# Tuning a minibinder against a fructose transporter subunit

The target is subunit IIA of a PTS fructose transporter from Sutterella sp. AM11-39: MVTTYLFIIAHAPLAGALKQCAEHVFSHDARIADRVEAFDIPADSDTDEWRARIYEKLPKAPDSCLVLTDIVGATPFNIAESMLHADNTAVLSGMNLPMVLTAIVHRDESLADVVRVVSEAGIASAAKPALRKD

The starting design is an 81-residue minibinder: SRELYREAKRELRSLVRRGRIEEALSSGREFAERLKRLGDYKSAIRILAVLWFMFMGAGEEEAAQEAARMRAQAIREEAAQ

The two are predicted to dock like this:
């Protein structure tokens, strides 16, 4: 069975916080710990060291990896993009907790399917705003 | 070897920043071999990955490809242990 691992690469402390929230939602299920890695990138990081450390943790084929990151153009995003040198890897930015939870639930689907459902969940989570009626 | 790895990273960063690309490749190969002789294949593989990304950041595509090849070879050598 092929699985899609989840890497969270974000400004510290966001990645760890999101992983902890997911662990709470799933009642600290050990299956989450095995397939979710959080990388909290500090300010003034040695970025090539971080790239190398994360790259070596990527799963080997036939397993896949979805990388979730925060802001396009920031250091964590640039590190996340470097993971695309590995086959069977995808990156989505602008992550939120629904995206994290959706990636976990769908982890046994193909990378293409996981990317689609996670992206859809991220957009849907910004549901129609509740505005005060005049 | 933690100290050797840190020395390698400092030296390689200096060479790449100064545009000494062939020297960085040669030095990277030497550091990786020294780490392998100490039995520390993980550090040898990691220093070659660090060098790969240093070259990518400097726009040195051919040198980056060579560093990636050296890393792949180190992985094969580790597997043969």
């Amino acid at each position: 069975m092929v699985t899609t691992y989840l890497f969270i690469i974000a400004h510290a402390p966001l990645a760890g916080a999101l992983k902890q929230c997911a662990e709470h939602v799933f009642s600290h299920d050990a299956r989450i710990a095995d397939r979710v890695e959080a990388f909290d990138i500090p300010a003034d990081s040695d970025t090539d060291e971080w790239r190398a450390r994360i790259y070596e943790k990527l799963p080997k084929a036939p397993d896949s990896c979805l990388v979730l990151t925060d802001i396009v153009g920031a250091t964590p995003f640039n590190i996340a993009e470097s993971m695309l040198h590995a086959d069977n890897t995808a990156v989505l930015s602008g992550m939120n907790l629904p995206m994290v939870l959706t990636a976990i639930v769908h982890r046994d689907e193909s990378l293409a399917d996981v990317v689609r459902v996670v992206s859809e969940a991220g957009i849907a989570s910004a549901a129609k705003p509740a505005l005060r009626k005049d | 070897s933690r100290e050797l790895y840190r020395e390698a990273k400092r030296e390689l960063r200096s060479l790449v920043r100064r545009g000494r690309i062939e020297e960085a490749l040669s030095s990277g190969r030497e550091f990786a071999e020294r780490l392998k002789r100490l039995g520390d294949y993980k550090s040898a593989i990691r220093i070659l990955a660090v060098l790969w990304f240093m070259f990518m950041g400097a726009g040195e595509e051919e040198a980056a490809q060579e560093a990636a090849r050296m890393r792949a070879q180190a992985i094969r050598e580790e597997a043969a242990q």

The site is mostly helical. On the target, it includes acidic Asp46 (in a loop), Asp48, Glu49 and Glu56, along with Arg51, Ala52, Arg53, Tyr55, Ser82 and His85. The binder meets it with helices 1, 3 and 4.

Every structure and binding outcome here is computed, and none has been measured. Each mutant is made from, and compared with, the best design so far, called the incumbent.

## Mutant 1: Arg46Ile and Met56Leu

Q: On binder helix 3, Arg46 forms salt bridges with target Glu49 and Glu56 and lies against the like-charged target Arg53. Binder Met56 grazes target His85. What do Arg46Ile and Met56Leu do together?

A: The predicted effect is strongly negative, and the mutant cannot be placed reliably. Isoleucine cannot form salt bridges, a plausible cause, but the two edits are not tested separately.

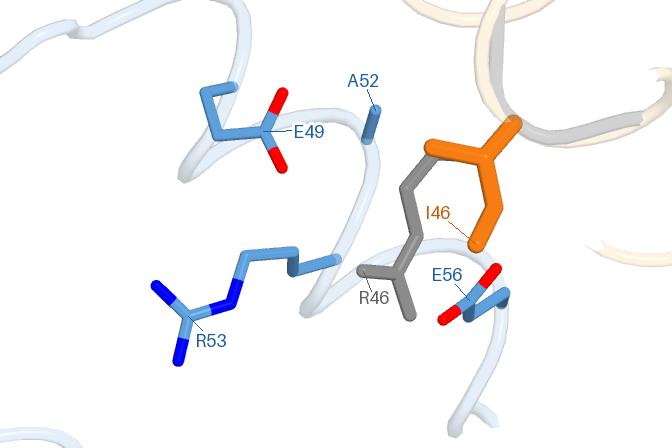
Arg46Ile laid onto the earlier pose near target Glu49, Ala52, Arg53 and Glu56, with the old side chain gray, the new one orange and target residues blue. The close-ups each come from a single predicted structure, whose polar contacts are dashed; the text follows the consensus of the predictions, so the two can differ.

## Mutant 2: Phe53Leu

Q: Binder Phe53, on helix 3, nestles among target Asp48, Arg51, Ala52, Tyr55 and Ser82. How does Phe53Leu fare?

A: It is predicted to bind far more weakly, with no dependable binding geometry. Leucine is also hydrophobic, but probably covers less of this patch than a broad, flat ring.

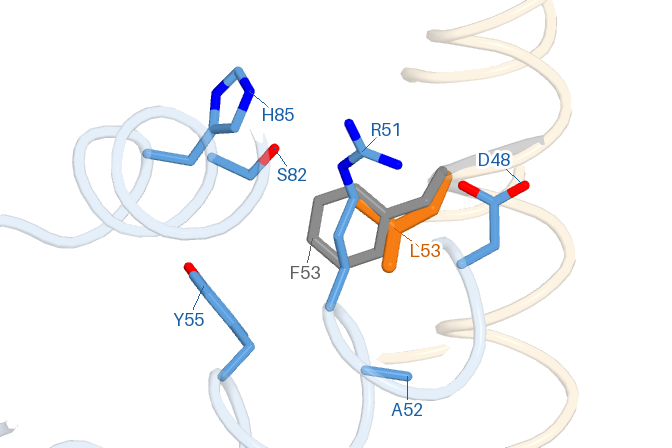
Phe53Leu laid onto the earlier pose, among target Asp48, Arg51, Ala52, Tyr55 and Ser82.

## Mutant 3: Trp52Phe

Q: Binder Trp52, also on helix 3, rests against target Tyr55 and His85. What happens with the smaller ring of Trp52Phe?

A: This is a predicted gain, and the mutant becomes the incumbent. Phe52 keeps the His85 contact but leaves Tyr55. Binder Arg46 now also leans on target Ala52 and Glu56, and binder Met56 settles against target His85. A smaller ring may let the helix sit more snugly.

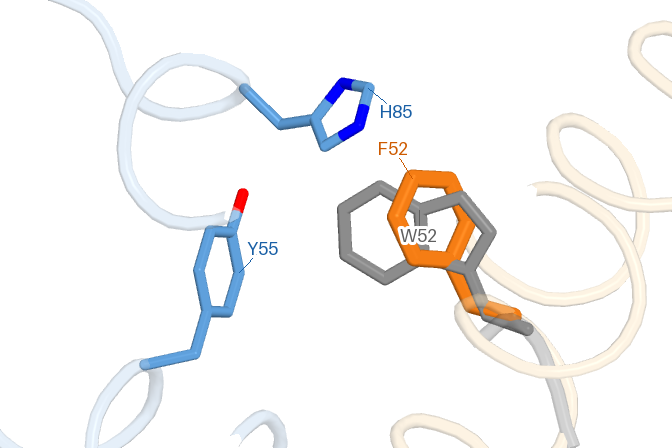
Trp52Phe beside target Tyr55 and His85.

## Mutant 4: Arg71Gln

Q: From helix 4, binder Arg71 lies against target Tyr55. What is the effect of Arg71Gln?

A: The edit is predicted to be very harmful, and the complex becomes uncertain. Glutamine is shorter and uncharged, so it may lose both the reach to the tyrosine ring and a general attraction to this acidic site.

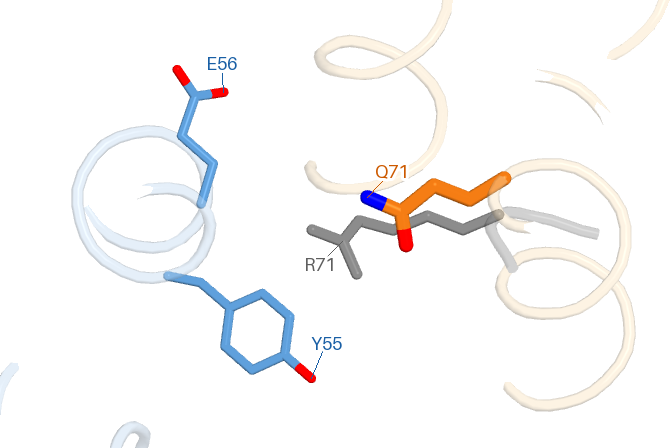
Arg71Gln with target Tyr55 and Glu56.

## Mutant 5: Arg13Gln

Q: Binder Arg13, on helix 1, makes a salt bridge with target Asp46. What follows from Arg13Gln?

A: A large predicted loss. Gln13 only brushes target Asp48, the salt bridge is gone, and binder Met56 slips off target His85. The charge pair probably helps hold the whole binder in position, a job that a neutral amide does poorly.

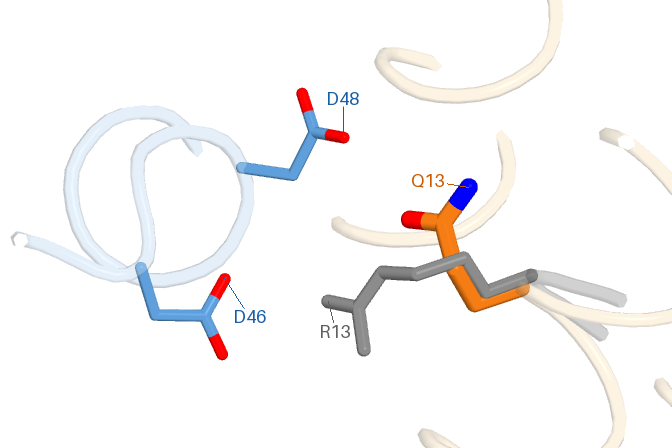
Arg13Gln near target Asp46 and Asp48.

## Mutant 6: Lys9Tyr

Q: One turn away, binder Lys9 pairs with both target Asp46 and Glu49. How does Lys9Tyr compare?

A: Binding is predicted to be much weaker, and no trustworthy arrangement emerges. Tyrosine can donate a hydrogen bond, but it lacks the positive charge that likely suits a spot between carboxylates.

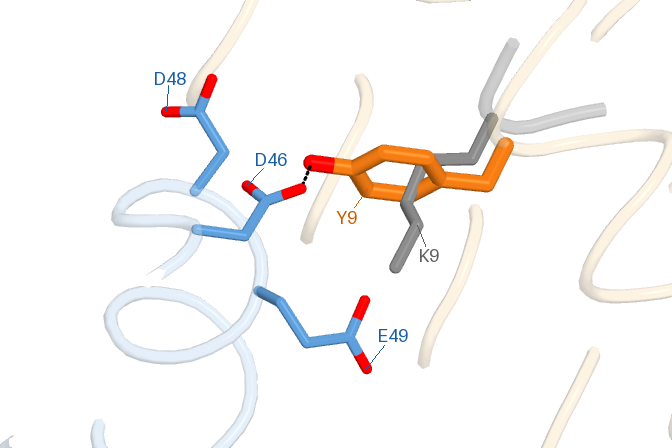
Lys9Tyr near target Asp46, Asp48 and Glu49.

## Mutant 7: Phe52Leu and Met54Tyr

Q: On binder helix 3, Phe52 sits against target His85, while Met54 just reaches target Asp48. What comes of combining Phe52Leu with Met54Tyr?

A: The pair is predicted to be very harmful, leaving the binder's placement unresolved. Leucine may match the histidine less well than an aromatic ring does, or tyrosine may crowd its neighbours. Either edit could be responsible.

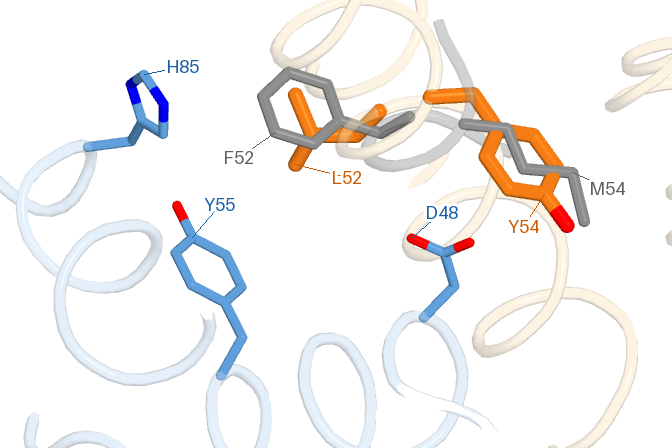
Phe52Leu and Met54Tyr with target Asp48, Tyr55 and His85.

## Mutant 8: Tyr5Lys

Q: Binder Tyr5, on helix 1, lies along target Glu49 and hydrogen-bonds to it. What does Tyr5Lys do?

A: The predicted effect is sharply negative, with no convincing docked structure. Although lysine complements glutamate in charge, its flexible chain probably cannot replace a rigid ring that offers both a surface and a well-placed hydroxyl.

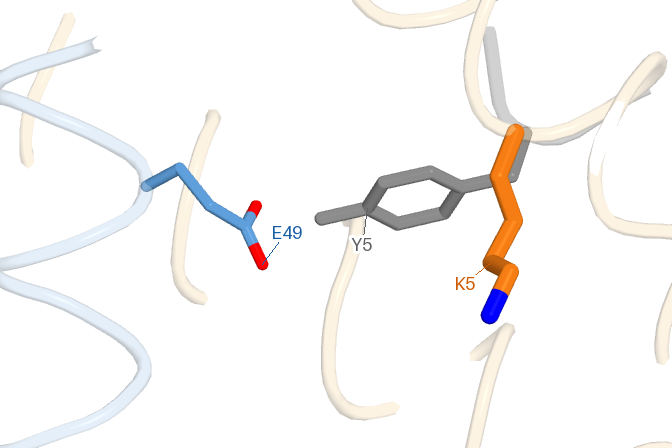
Tyr5Lys beside target Glu49.

## Mutant 9: Met56Glu

Q: In the incumbent, binder Met56 rests on target His85. What happens with Met56Glu?

A: The mutant is predicted to bind more tightly and takes over as incumbent. Binder Glu56 stays against His85 and adds a hydrogen bond to it, while binder Arg46 loses its close packing with target Glu56. A carboxylate is a natural partner for histidine, which may explain the gain.

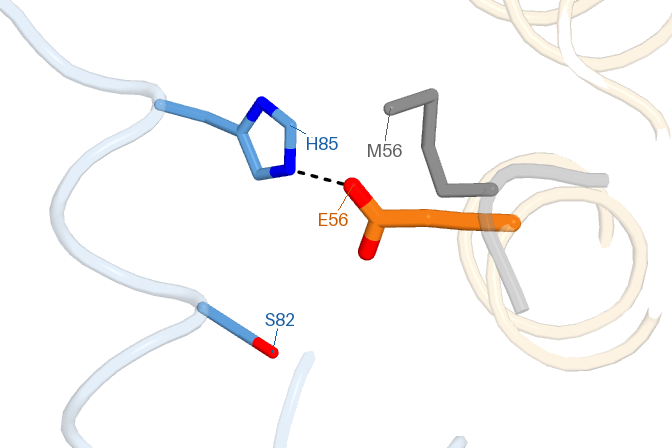
Met56Glu near target Ser82 and His85.

## Mutant 10: Ala49Leu and Glu61His

Q: Binder Ala49, on helix 3, touches target Ala52. Binder Glu61, on helix 4, has no lasting contact with the target. How do Ala49Leu and Glu61His fare together?

A: They are predicted to be helpful, and both pass into the new incumbent. Leu49 spreads across target Ala52, Tyr55 and Glu56, while His61 stays clear of the target. Binder Arg46 regains its packing against target Glu56, and binder Glu56 loses its hydrogen bond to target His85. Leucine filling spare room is a likely explanation, but removing a negative charge could also matter, and neither edit is tested alone.

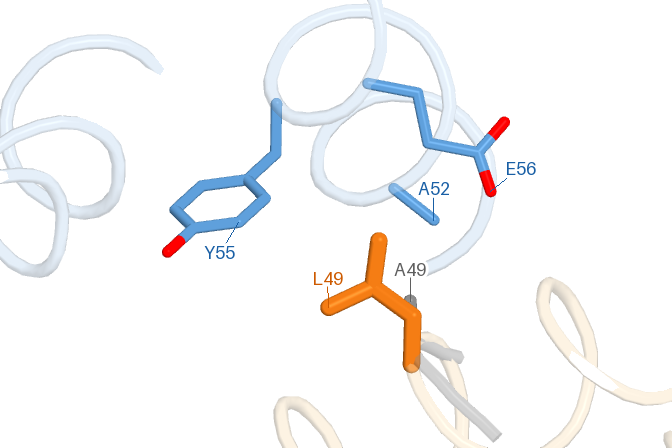
Ala49Leu with target Ala52, Tyr55 and Glu56.

## Mutant 11: Phe53Thr and Glu56Gln

Q: Binder Phe53 still covers target Asp48, Arg51, Ala52, Tyr55 and Ser82, and binder Glu56 adjoins target His85. What is the result of Phe53Thr with Glu56Gln?

A: A steep predicted loss, with no credible fit to the target. Threonine is probably too small to stand in for the ring, consistent with mutant 2, though neutralizing binder Glu56 may contribute.

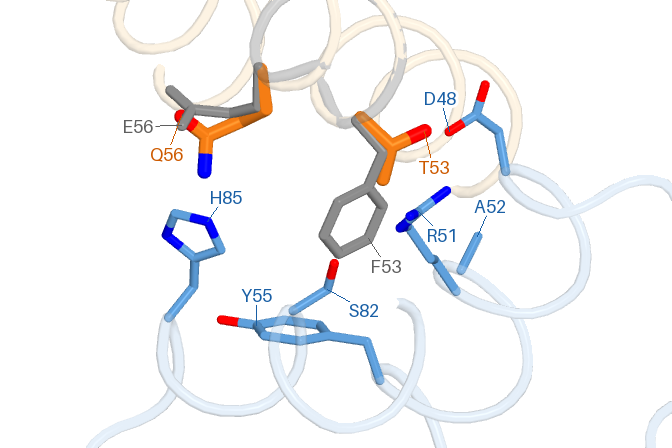
Phe53Thr and Glu56Gln laid onto the earlier pose, with target Asp48, Arg51, Ala52, Tyr55, Ser82 and His85.

## Mutant 12: Tyr5Leu and Val50Glu

Q: Binder Tyr5 hydrogen-bonds to target Glu49, and binder Val50, on helix 3, presses against target Asp48. What do Tyr5Leu and Val50Glu do?

A: Together they are predicted to weaken binding greatly, and the binder's position is left in doubt. Leucine cannot make the hydrogen bond, and glutamate would put a negative charge beside Asp48. Both are plausible costs, and this mutant cannot separate them.

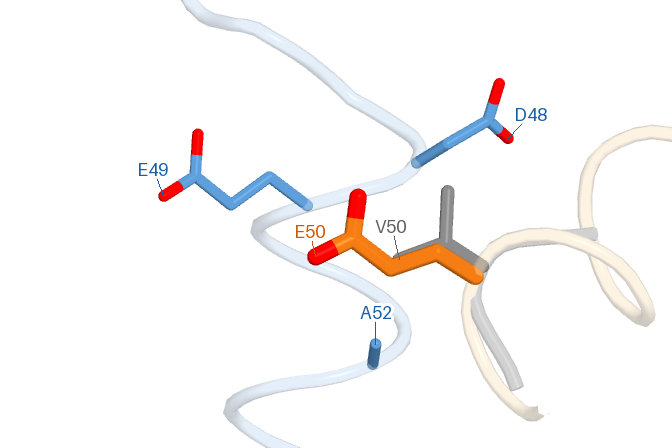
Val50Glu near target Asp48, Glu49 and Ala52.

## Mutant 13: Phe53Leu

Q: The incumbent has changed since mutant 2, but binder Phe53 keeps its contacts with target Asp48, Arg51, Ala52, Tyr55 and Ser82. How does Phe53Leu behave in this setting?

A: The predicted effect is again strongly negative. This time the contacts can be read: Leu53 reaches Arg51, Ala52 and Tyr55, but not Asp48 or Ser82. Binder Phe52 picks up target Tyr55, while binder Arg13 loses its bridge to target Asp46 and ends up near the like-charged target Arg51. The smaller side chain seems to shift the wider interface.

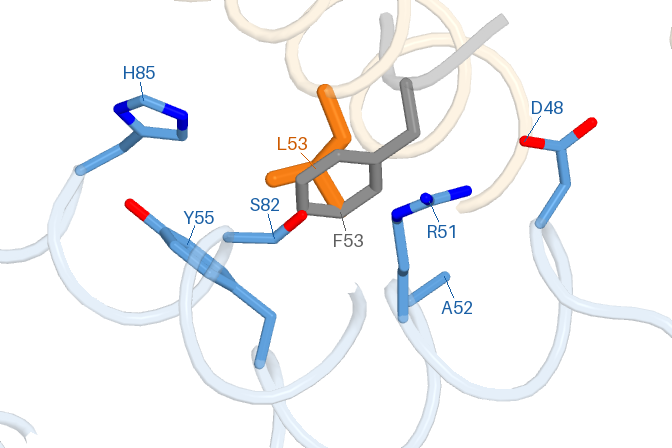
Phe53Leu among target Asp48, Arg51, Ala52, Tyr55 and Ser82.

## Mutant 14: Phe52Ser

Q: The ring of binder Phe52 lies against target His85. What happens with Phe52Ser?

A: This mutant is predicted to bind much more weakly. Ser52 makes no persistent contact with the target, probably because it is too short to reach the histidine.

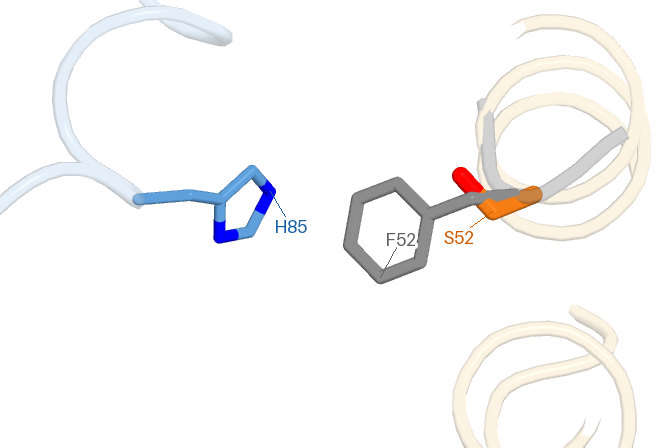
Phe52Ser near target His85.

## Mutant 15: Ile45Lys and Phe55Leu

Q: On binder helix 3, Ile45 skims target Glu56, and Phe55 makes no regular target contact. What is the effect of Ile45Lys plus Phe55Leu?

A: The predicted effect is positive, and the incumbent takes on both edits. Lys45 still only skims target Glu56, and Leu55 stays out of the interface, so the contacts do not explain the gain. Longer-range attraction to the acidic site or better packing within the binder are both possible.

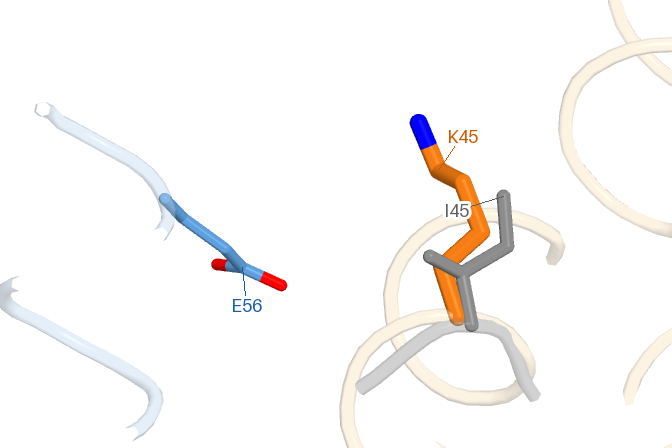
Ile45Lys near target Glu56.

## Mutant 16: Arg46Glu

Q: Binder Arg46 bridges to target Glu49 and Glu56 and also lies against target Ala52 and Arg53. What does reversing its charge with Arg46Glu do?

A: The edit is predicted to be severely harmful, and no reliable complex results. The new glutamate would face acidic side chains, likely turning attraction into repulsion. As in mutant 1, the salt bridges can no longer form.

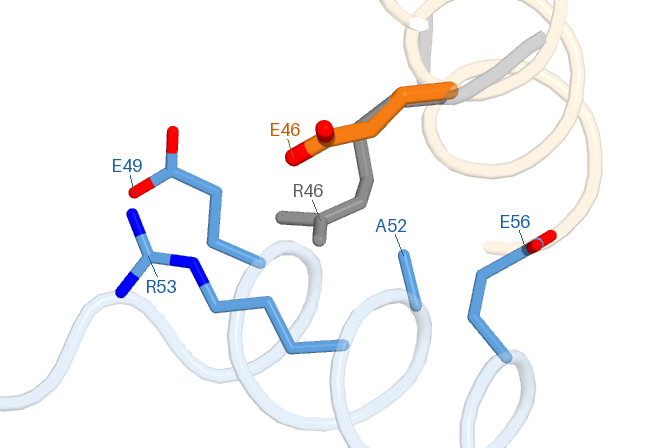
Arg46Glu with target Glu49, Ala52, Arg53 and Glu56.

## The final design

The best design overall is mutant 15: SRELYREAKRELRSLVRRGRIEEALSSGREFAERLKRLGDYKSAKRILLVLFFMLEGAGEHEAAQEAARMRAQAIREEAAQ

It carries Ile45Lys, Ala49Leu, Trp52Phe, Phe55Leu, Met56Glu and Glu61His. It is predicted to bind far more tightly than the starting design, and its interface is modelled with confidence.

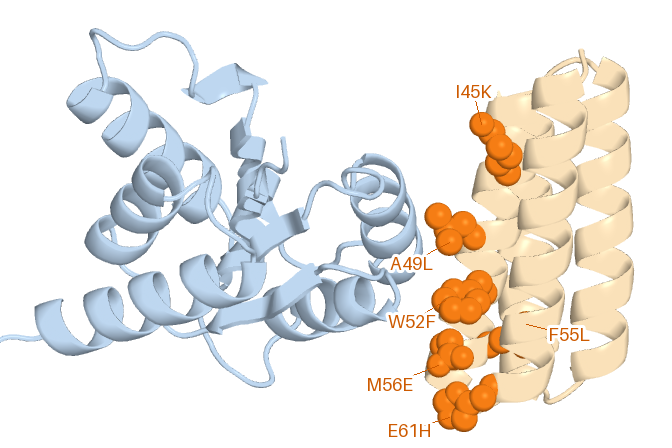
The whole final complex, with the target pale blue, the binder pale orange and side chains that differ from the start as orange spheres.

## What this target wants from a binder

The predictions favor positive charge facing the target's acids: binder Lys9 and Arg13 at target Asp46, and binder Lys9 and Arg46 at target Glu49, with Arg46 also reaching target Glu56. Binder position 5 does best as tyrosine, which offers target Glu49 a ring and a hydrogen bond. Arginine is preferred to glutamine at binder position 71, although it has no steady contact in the final model.

Along binder helix 3, the predictions favor a close fit. Position 53 wants phenylalanine over the patch around target Ala52 and Tyr55. Position 52 prefers phenylalanine to bulkier tryptophan or tiny serine beside target His85, and position 56 prefers glutamate to methionine. Leucine at binder position 49 adds coverage, though its predicted benefit is shared with another edit. Binder Val50 and Met54 sit against target Asp48.

The changes to avoid, on these predictions, are shrinking the binder's Phe52 or Phe53, trading Tyr5 for lysine, neutralizing its salt-bridging residues, and pointing a carboxylate at the target's acidic cluster.